# Interface chemistry of a minibinder against a probable nicotinate-nucleotide adenylyltransferase

A site built largely from loops presents a mixed chemical problem: prolines and tryptophans offer nonpolar surface, while nearby histidines, arginines and backbone groups need polar partners when water is displaced. Here the site belongs to a probable nicotinate-nucleotide adenylyltransferase from Alteromonadaceae, and the binder is a helical protein of 71 residues.

Target sequence: MHVMFGGTYDPIHNGHLRVAVELRETLEAQLSGTAQVHLVPCHVPPHRANPGASARQRCEMLALAIDGEMRLEVDPREIERPEPSWSVDTLAQMREEIGDDAPLAMTVGTDSFMAIDRWHRWREILELAHIIVVQRPGYRVGPGTEAEHLLSTRRAERAGALTEKRAGRILPLTLSLLDISATDIRARVASGRSPRYLVPDAVWRYICDHSLYTKQ

Starting binder: MFDTALEAFEFVLKEMEEFLKENGTGSEDIEEELLDYFKELLNEYGLEGVFPEFEEDDLIDVVRDVIEKMR

Predicted structure:
């Protein structure tokens, strides 16, 4: 099956990598097949006071970060477009490439899932893909919300259930998340502080070699 | 309502600018107030899935840029 894991990745860090590896391992533990995890860099929101890494540099850092990991890949489809993408359009493109029957999932956080009925063309999303909701232990969906209703009617009881259908199920997945943020990393580098052990050494070397994040 | 995510996001940025015209940029709490409003707008116009980095800090960068532009 295929799993979309979107993010800005400015830069990719060990928090992202732990989620990506946990997704693959948790799914594959319950599948007779494999789980291919697509790290999908998005456009940076249109704004500019502080330069971040270019889209190309973010992809290069992603490739360095996942080097040697099986079934993790950099998927540049969104940044190869000139503009930010609606998630439904990214999923439709992925669906066309993998075929009509292959299971496809999109990864979201709990807060984004709580607003799922406000996403652009959100009903079509569930026709194209499953949703994996990554959450911390003890998180609950608010009562009386559309998110709660969708979860009650579409819940996958285990990851293996996602391979029984192409789309339309919702899997809550509780992970021990690392408290690492790309913004903290950028601020550390800008102030002359080390992000070592927050990012892979190869990513830190890349940041240094290209003088990334050195401006405020 | 909008054909592209960019058009929707540009509309959101304009709404944030109008908020600052009405409320000024000098309030000590203006960052937090605009951040709360920005989150409401992203939700209203379906943009949360477009920028799937779920860290509040990326949103704060946008807020700070808008405030600085209006100063």

All structures, and all effects of mutation on binding, are computed rather than measured. Mutations are always in the binder, and each candidate is compared with the parent sequence, the best design up to that point.

## The loop after helix 3 and the surrounding helices

With E53N and F54Y, the binder is predicted to outperform the starting sequence. Loop position 53 trades hydrogen bonds with target H16 and the T8 backbone for one with the G6 backbone. Position 54 leaves target V108 and G109 and only grazes P45, while binder D61 gains a salt bridge to target R48. Both mutations are kept.

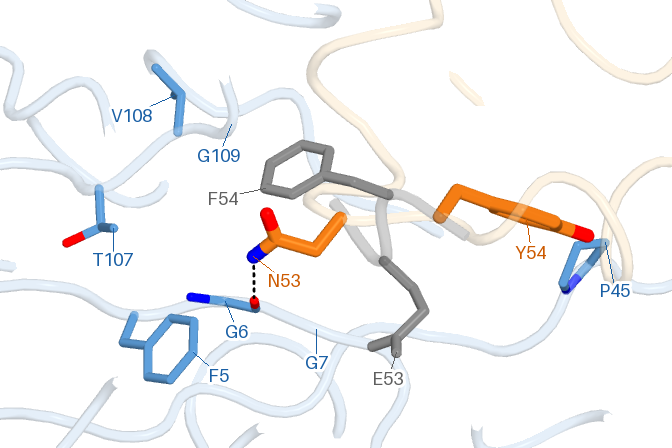
E53N and F54Y near target G6, P45, V108 and G109, with old side chains gray, new ones orange and target residues blue. Only one of the repeated predictions is pictured each time, with dashes for its possible hydrogen bonds; the discussion ignores those that don't recur across predictions.

In the L13F, E48G and P52A variant, modelled binding is stronger than in the parent sequence. Position 13 on helix 1 moves from target H47 to P45, plausibly because aromatic rings stack well against proline. A52 rests on target W119, whereas the parent's proline has no stable partner, and G48 remains peripheral. All three carry forward, their separate contributions unresolved.

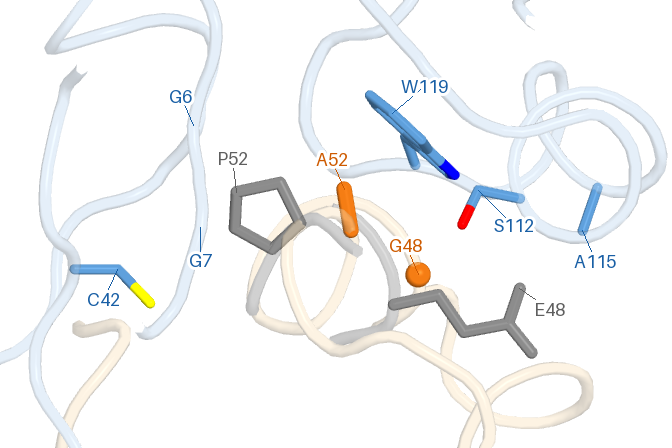
P52A and E48G with target G6, G7, A115 and W119.

The G46I and R64T candidate is predicted to bind more loosely. The binder shifts, moving loop position 46 from the edge of target R118, W119 and H120 toward W86, and position 64 loses a faint contact with target T183. A β-branched residue may distort the loop at 46. Neither mutation is kept.

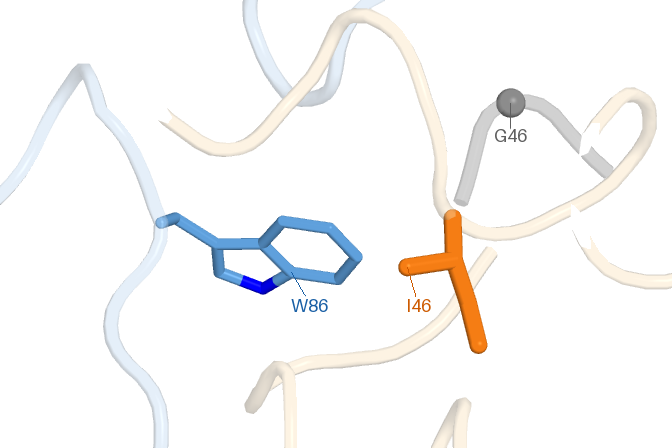
G46I beside target W86, with the old binder laid onto the new pose.

Together, A5L and G48Q greatly weaken predicted binding and are discarded. L5 meets the same target residues as alanine (P84, S85 and W86), and Q48 reaches target A115, but binder F2 loses target W86. Leucine may be too bulky for this face of helix 1.

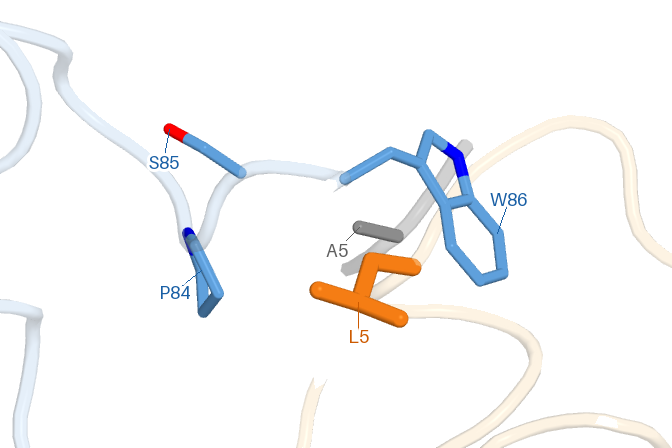
A5L against target P84, S85 and W86.

With A5K and Y54F, the binder is expected to underperform the parent sequence, which is retained. K5 adds a hydrogen bond to the target S85 backbone. In the parent, Y54 now lies against target T8, C42 and P45 and hydrogen-bonds to the H43 backbone. Phenylalanine loses that bond and the C42 contact, suggesting a role for the hydroxyl.

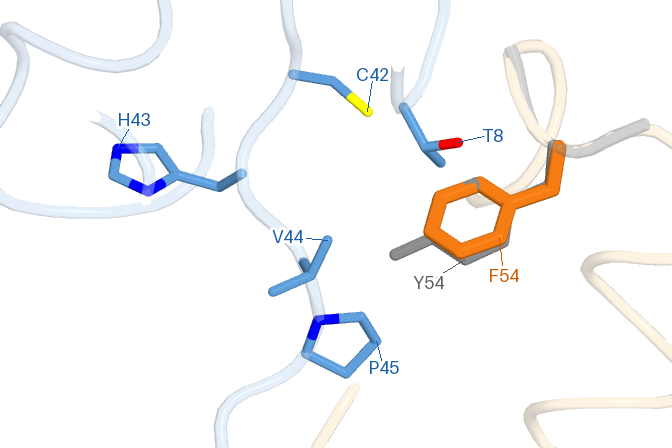
Y54F among target T8, C42, H43 and P45.

In the F9K variant, computed binding is far weaker, so F9 stays. The phenylalanine spans target P45 and P84, whereas lysine holds only P84. Lost packing and a positive charge near the target's histidine-bearing loop are both plausible costs.

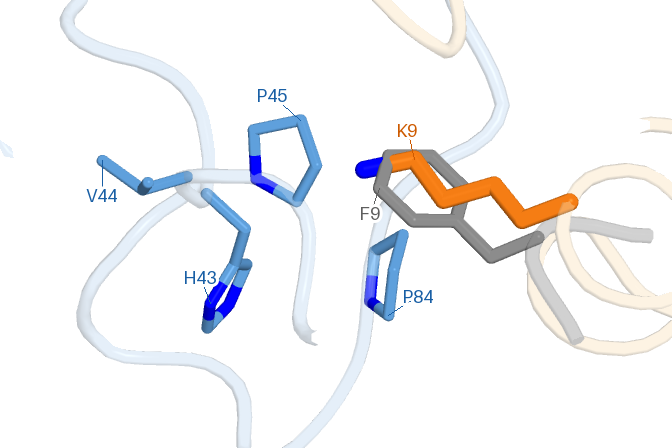
F9K beside target H43, V44, P45 and P84.

## Helix 3 and its flanking loops

The G48F and N53F candidate is probably indistinguishable from the parent sequence in predicted affinity. F48 covers target A115 and W119, where glycine makes little contact, and F53 extends beyond target G6 and G7 to C42 and M106. The rings fit without evident benefit and are not adopted.

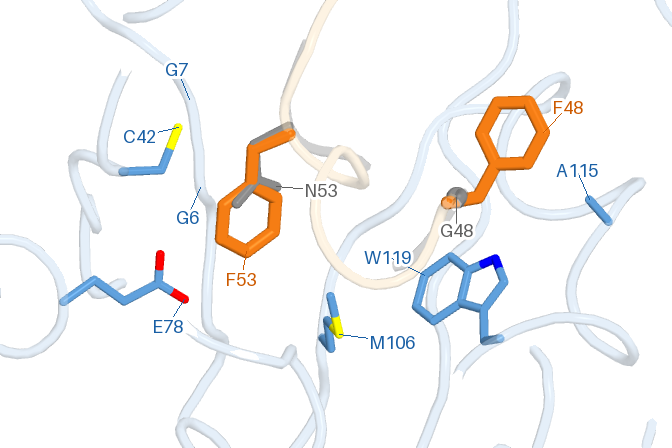
N53F and G48F with target G6, G7, C42, M106, A115 and W119.

Combining G49V, A52M and Y54W weakens modelled binding, and none is kept. V49 adds packing against target S87, M106 and W119, and M52 reaches target V108 and S112. W54, however, loses target C42 and the H43 backbone bond, as phenylalanine does. That loss, or crowding at 49 and 52, may outweigh the added surface.

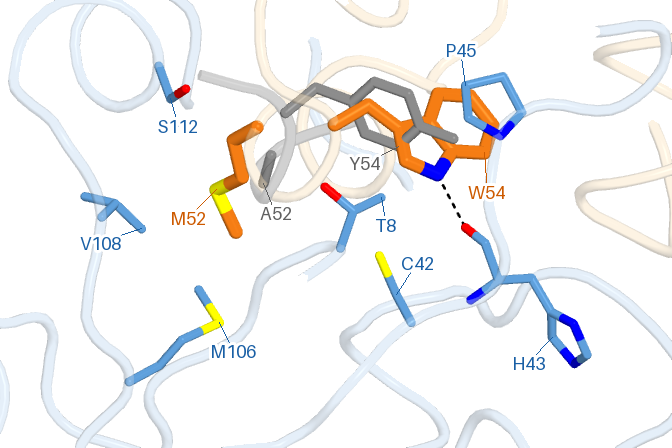
Y54W and A52M with target T8, C42, H43, V108 and S112.

With L6G, N43K and A52L, the binder is predicted to underperform, leaving the parent sequence in place. L52 adds packing on target M106 and V108 and backbone hydrogen bonds to G109 and S112, while K43 gains target A115. Glycine at position 6 nearly abandons target E83 and P84 and may destabilize helix 1, so the cost cannot be assigned to L52 alone.

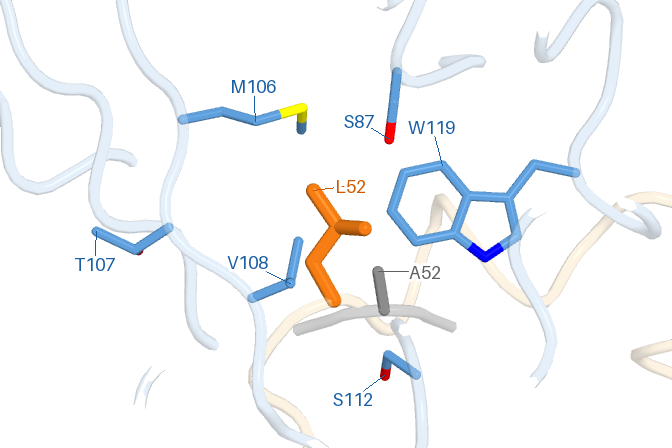
A52L among target M106, V108, S112 and W119.

In the G48W and G49W variant, predicted binding is far weaker, and both glycines stay. W48 spreads over target D111, S112 and A115. W49 lies against target W86 and S87 but loses glycine's backbone hydrogen bond to S87. Two adjacent indoles may prevent helix 3 from seating properly.

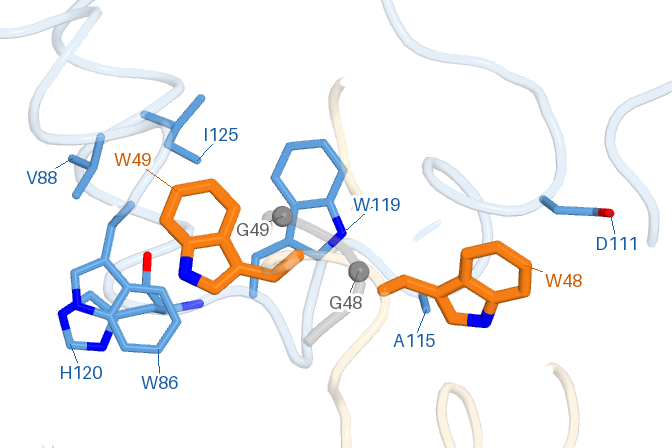
G49W and G48W near target W86, D111, A115 and W119.

G46N is expected to bind about as tightly as the parent sequence and is not adopted. Glycine only skims target R118, W119 and H120, whereas asparagine leans on R118 and bonds to H120 backbone to backbone. Other backbone hydrogen bonds also appear, but may merely replace bonds to water.

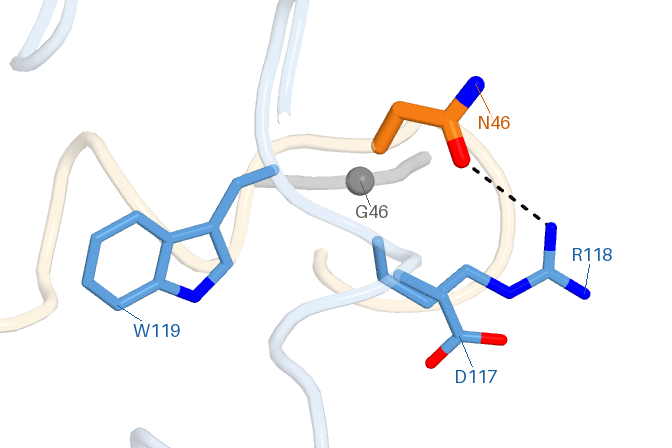
G46N beside target D117, R118 and W119.

E55I weakens computed binding and is dropped. Nonpolar packing replaces the hydrogen bond to target H16, and the binder shifts, with N53 losing target G7 and Y54 losing target T8. Glutamate may therefore help position the whole loop.

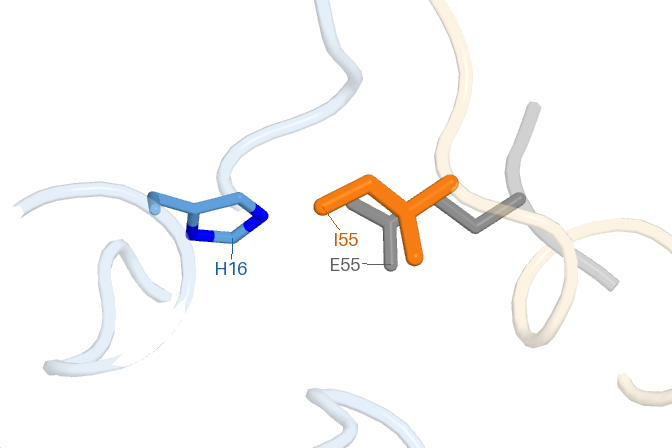
E55I beside target H16.

With A52S and N53Q, the binder is predicted to perform like the parent sequence, which stands. S52 keeps target W119 and adds hydrogen bonds to S87 and S112. Q53 keeps target G6, loses G7 and bonds to the T107 backbone. These modest polar changes appear tolerated together.

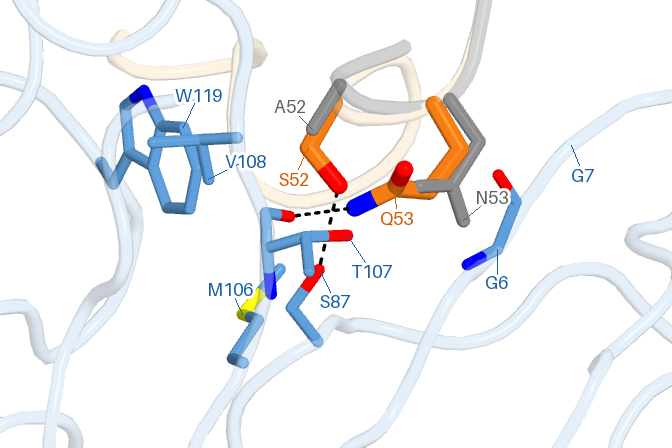
N53Q and A52S with target G6, S87, T107 and W119.

## Around the target's histidines and prolines

In the F9E variant, modelled binding is stronger, and the mutation carries forward. Glutamate keeps target P45 and gives up P84, the reverse of lysine. Binder L47 also moves from target W86 to R118, W119 and the H120 backbone. A ring at position 9 thus seems dispensable, and negative charge may suit the target loop bearing H43, H47 and R48, although E9 forms no salt bridge.

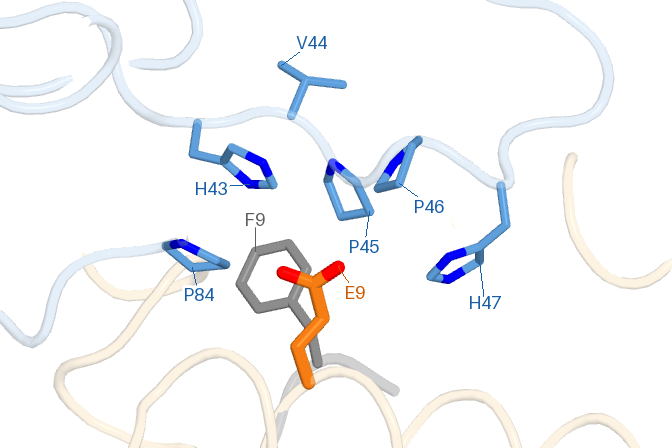
F9E beside target H43, P45, H47 and P84.

The V50M and K69T candidate is predicted to bind more tightly and becomes the parent sequence. M50 retains target H43 and P84, releases P45 and hydrogen-bonds through its backbone to S87. On helix 4, T69 settles against target R48, where lysine only brushes H47 and A49. Binder E9 now hydrogen-bonds to target H43. Methionine's flexibility and the removal of positive charge near arginine could each contribute.

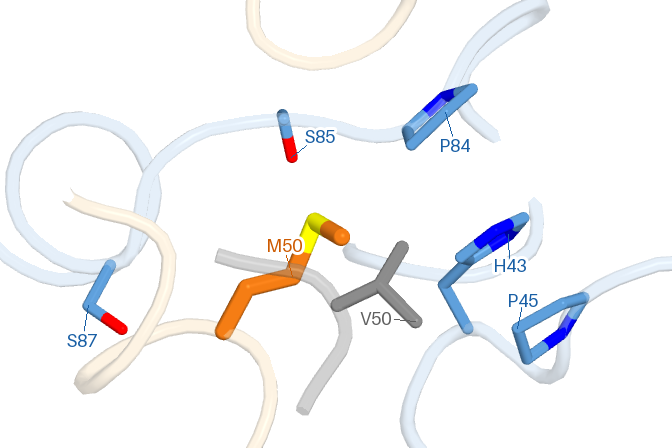
V50M among target H43, P45, P84 and S87.

Together, N53T and E55Q greatly weaken predicted binding and are discarded. Local contacts do not explain this: position 53 still meets target G6, and position 55, already marginal, still grazes target H16. Farther away, binder E9 and M50 lose packing on target H43, suggesting an indirect effect.

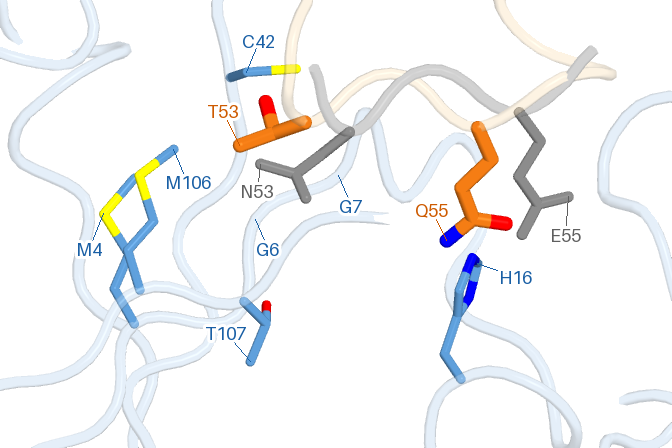
N53T and E55Q near target G6, G7 and H16.

With E17F, the binder is expected to perform like the parent sequence, so E17 stays. Glutamate's salt bridge to target R48 disappears, and phenylalanine finds no lasting partner. The bridge apparently contributes little net binding energy.

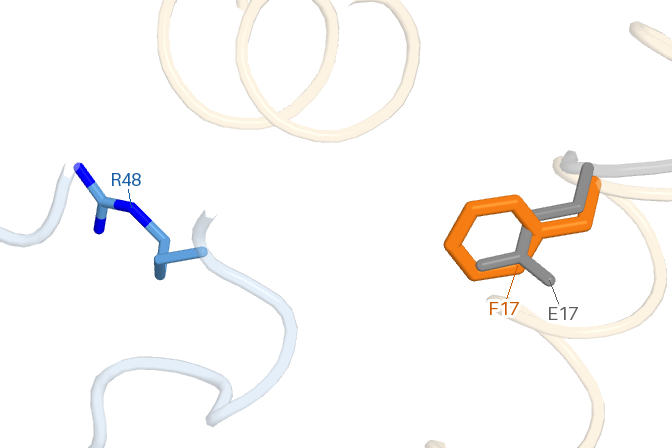
E17F beside target R48.

## The assembled interface

The best design carries F9E, L13F, E48G, V50M, P52A, E53N, F54Y and K69T. It is predicted to bind far better than the starting sequence, with a confidently modelled interface.

Final binder: MFDTALEAEEFVFKEMEEFLKENGTGSEDIEEELLDYFKELLNEYGLGGMFANYEEDDLIDVVRDVIETMR

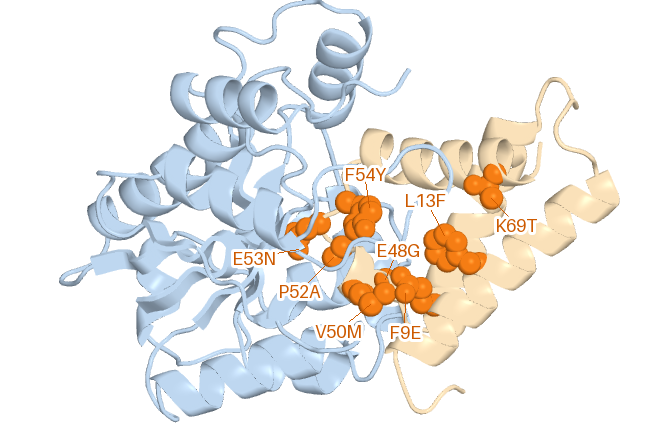
The final complex, with the target pale blue, the binder pale orange and side chains that differ from the start as orange spheres.

On helix 1, the predictions favor small A5 and nonpolar L6 against the target's E83 to W86 loop, F13 against target P45, and glutamate at 9 beside target H43. Helix 3 fares best with glycines at 48 and 49 and flexible M50 between target H43 and P84. The next loop favors a small residue at 52 against target W119, asparagine at 53 beside target G6, tyrosine at 54 bonded to the target H43 backbone, and glutamate at 55. On helix 4, D57, D61 and D65, none of them tested, supply polar contacts to target S181, T183, R186 and the R48 to N50 backbone, while neutral T69 adjoins target R48.

The predictions most directly disfavor lysine at 9 and isoleucine at 55. With less certainty, because the mutations come in groups, they also disfavor enlarging 5 or 49, glycine at 6, isoleucine at 46, large residues at 52, replacing Y54 with another aromatic, and pairing T53 with Q55. Added contact alone is a poor guide, since larger side chains often touch more of this target without improving predicted binding.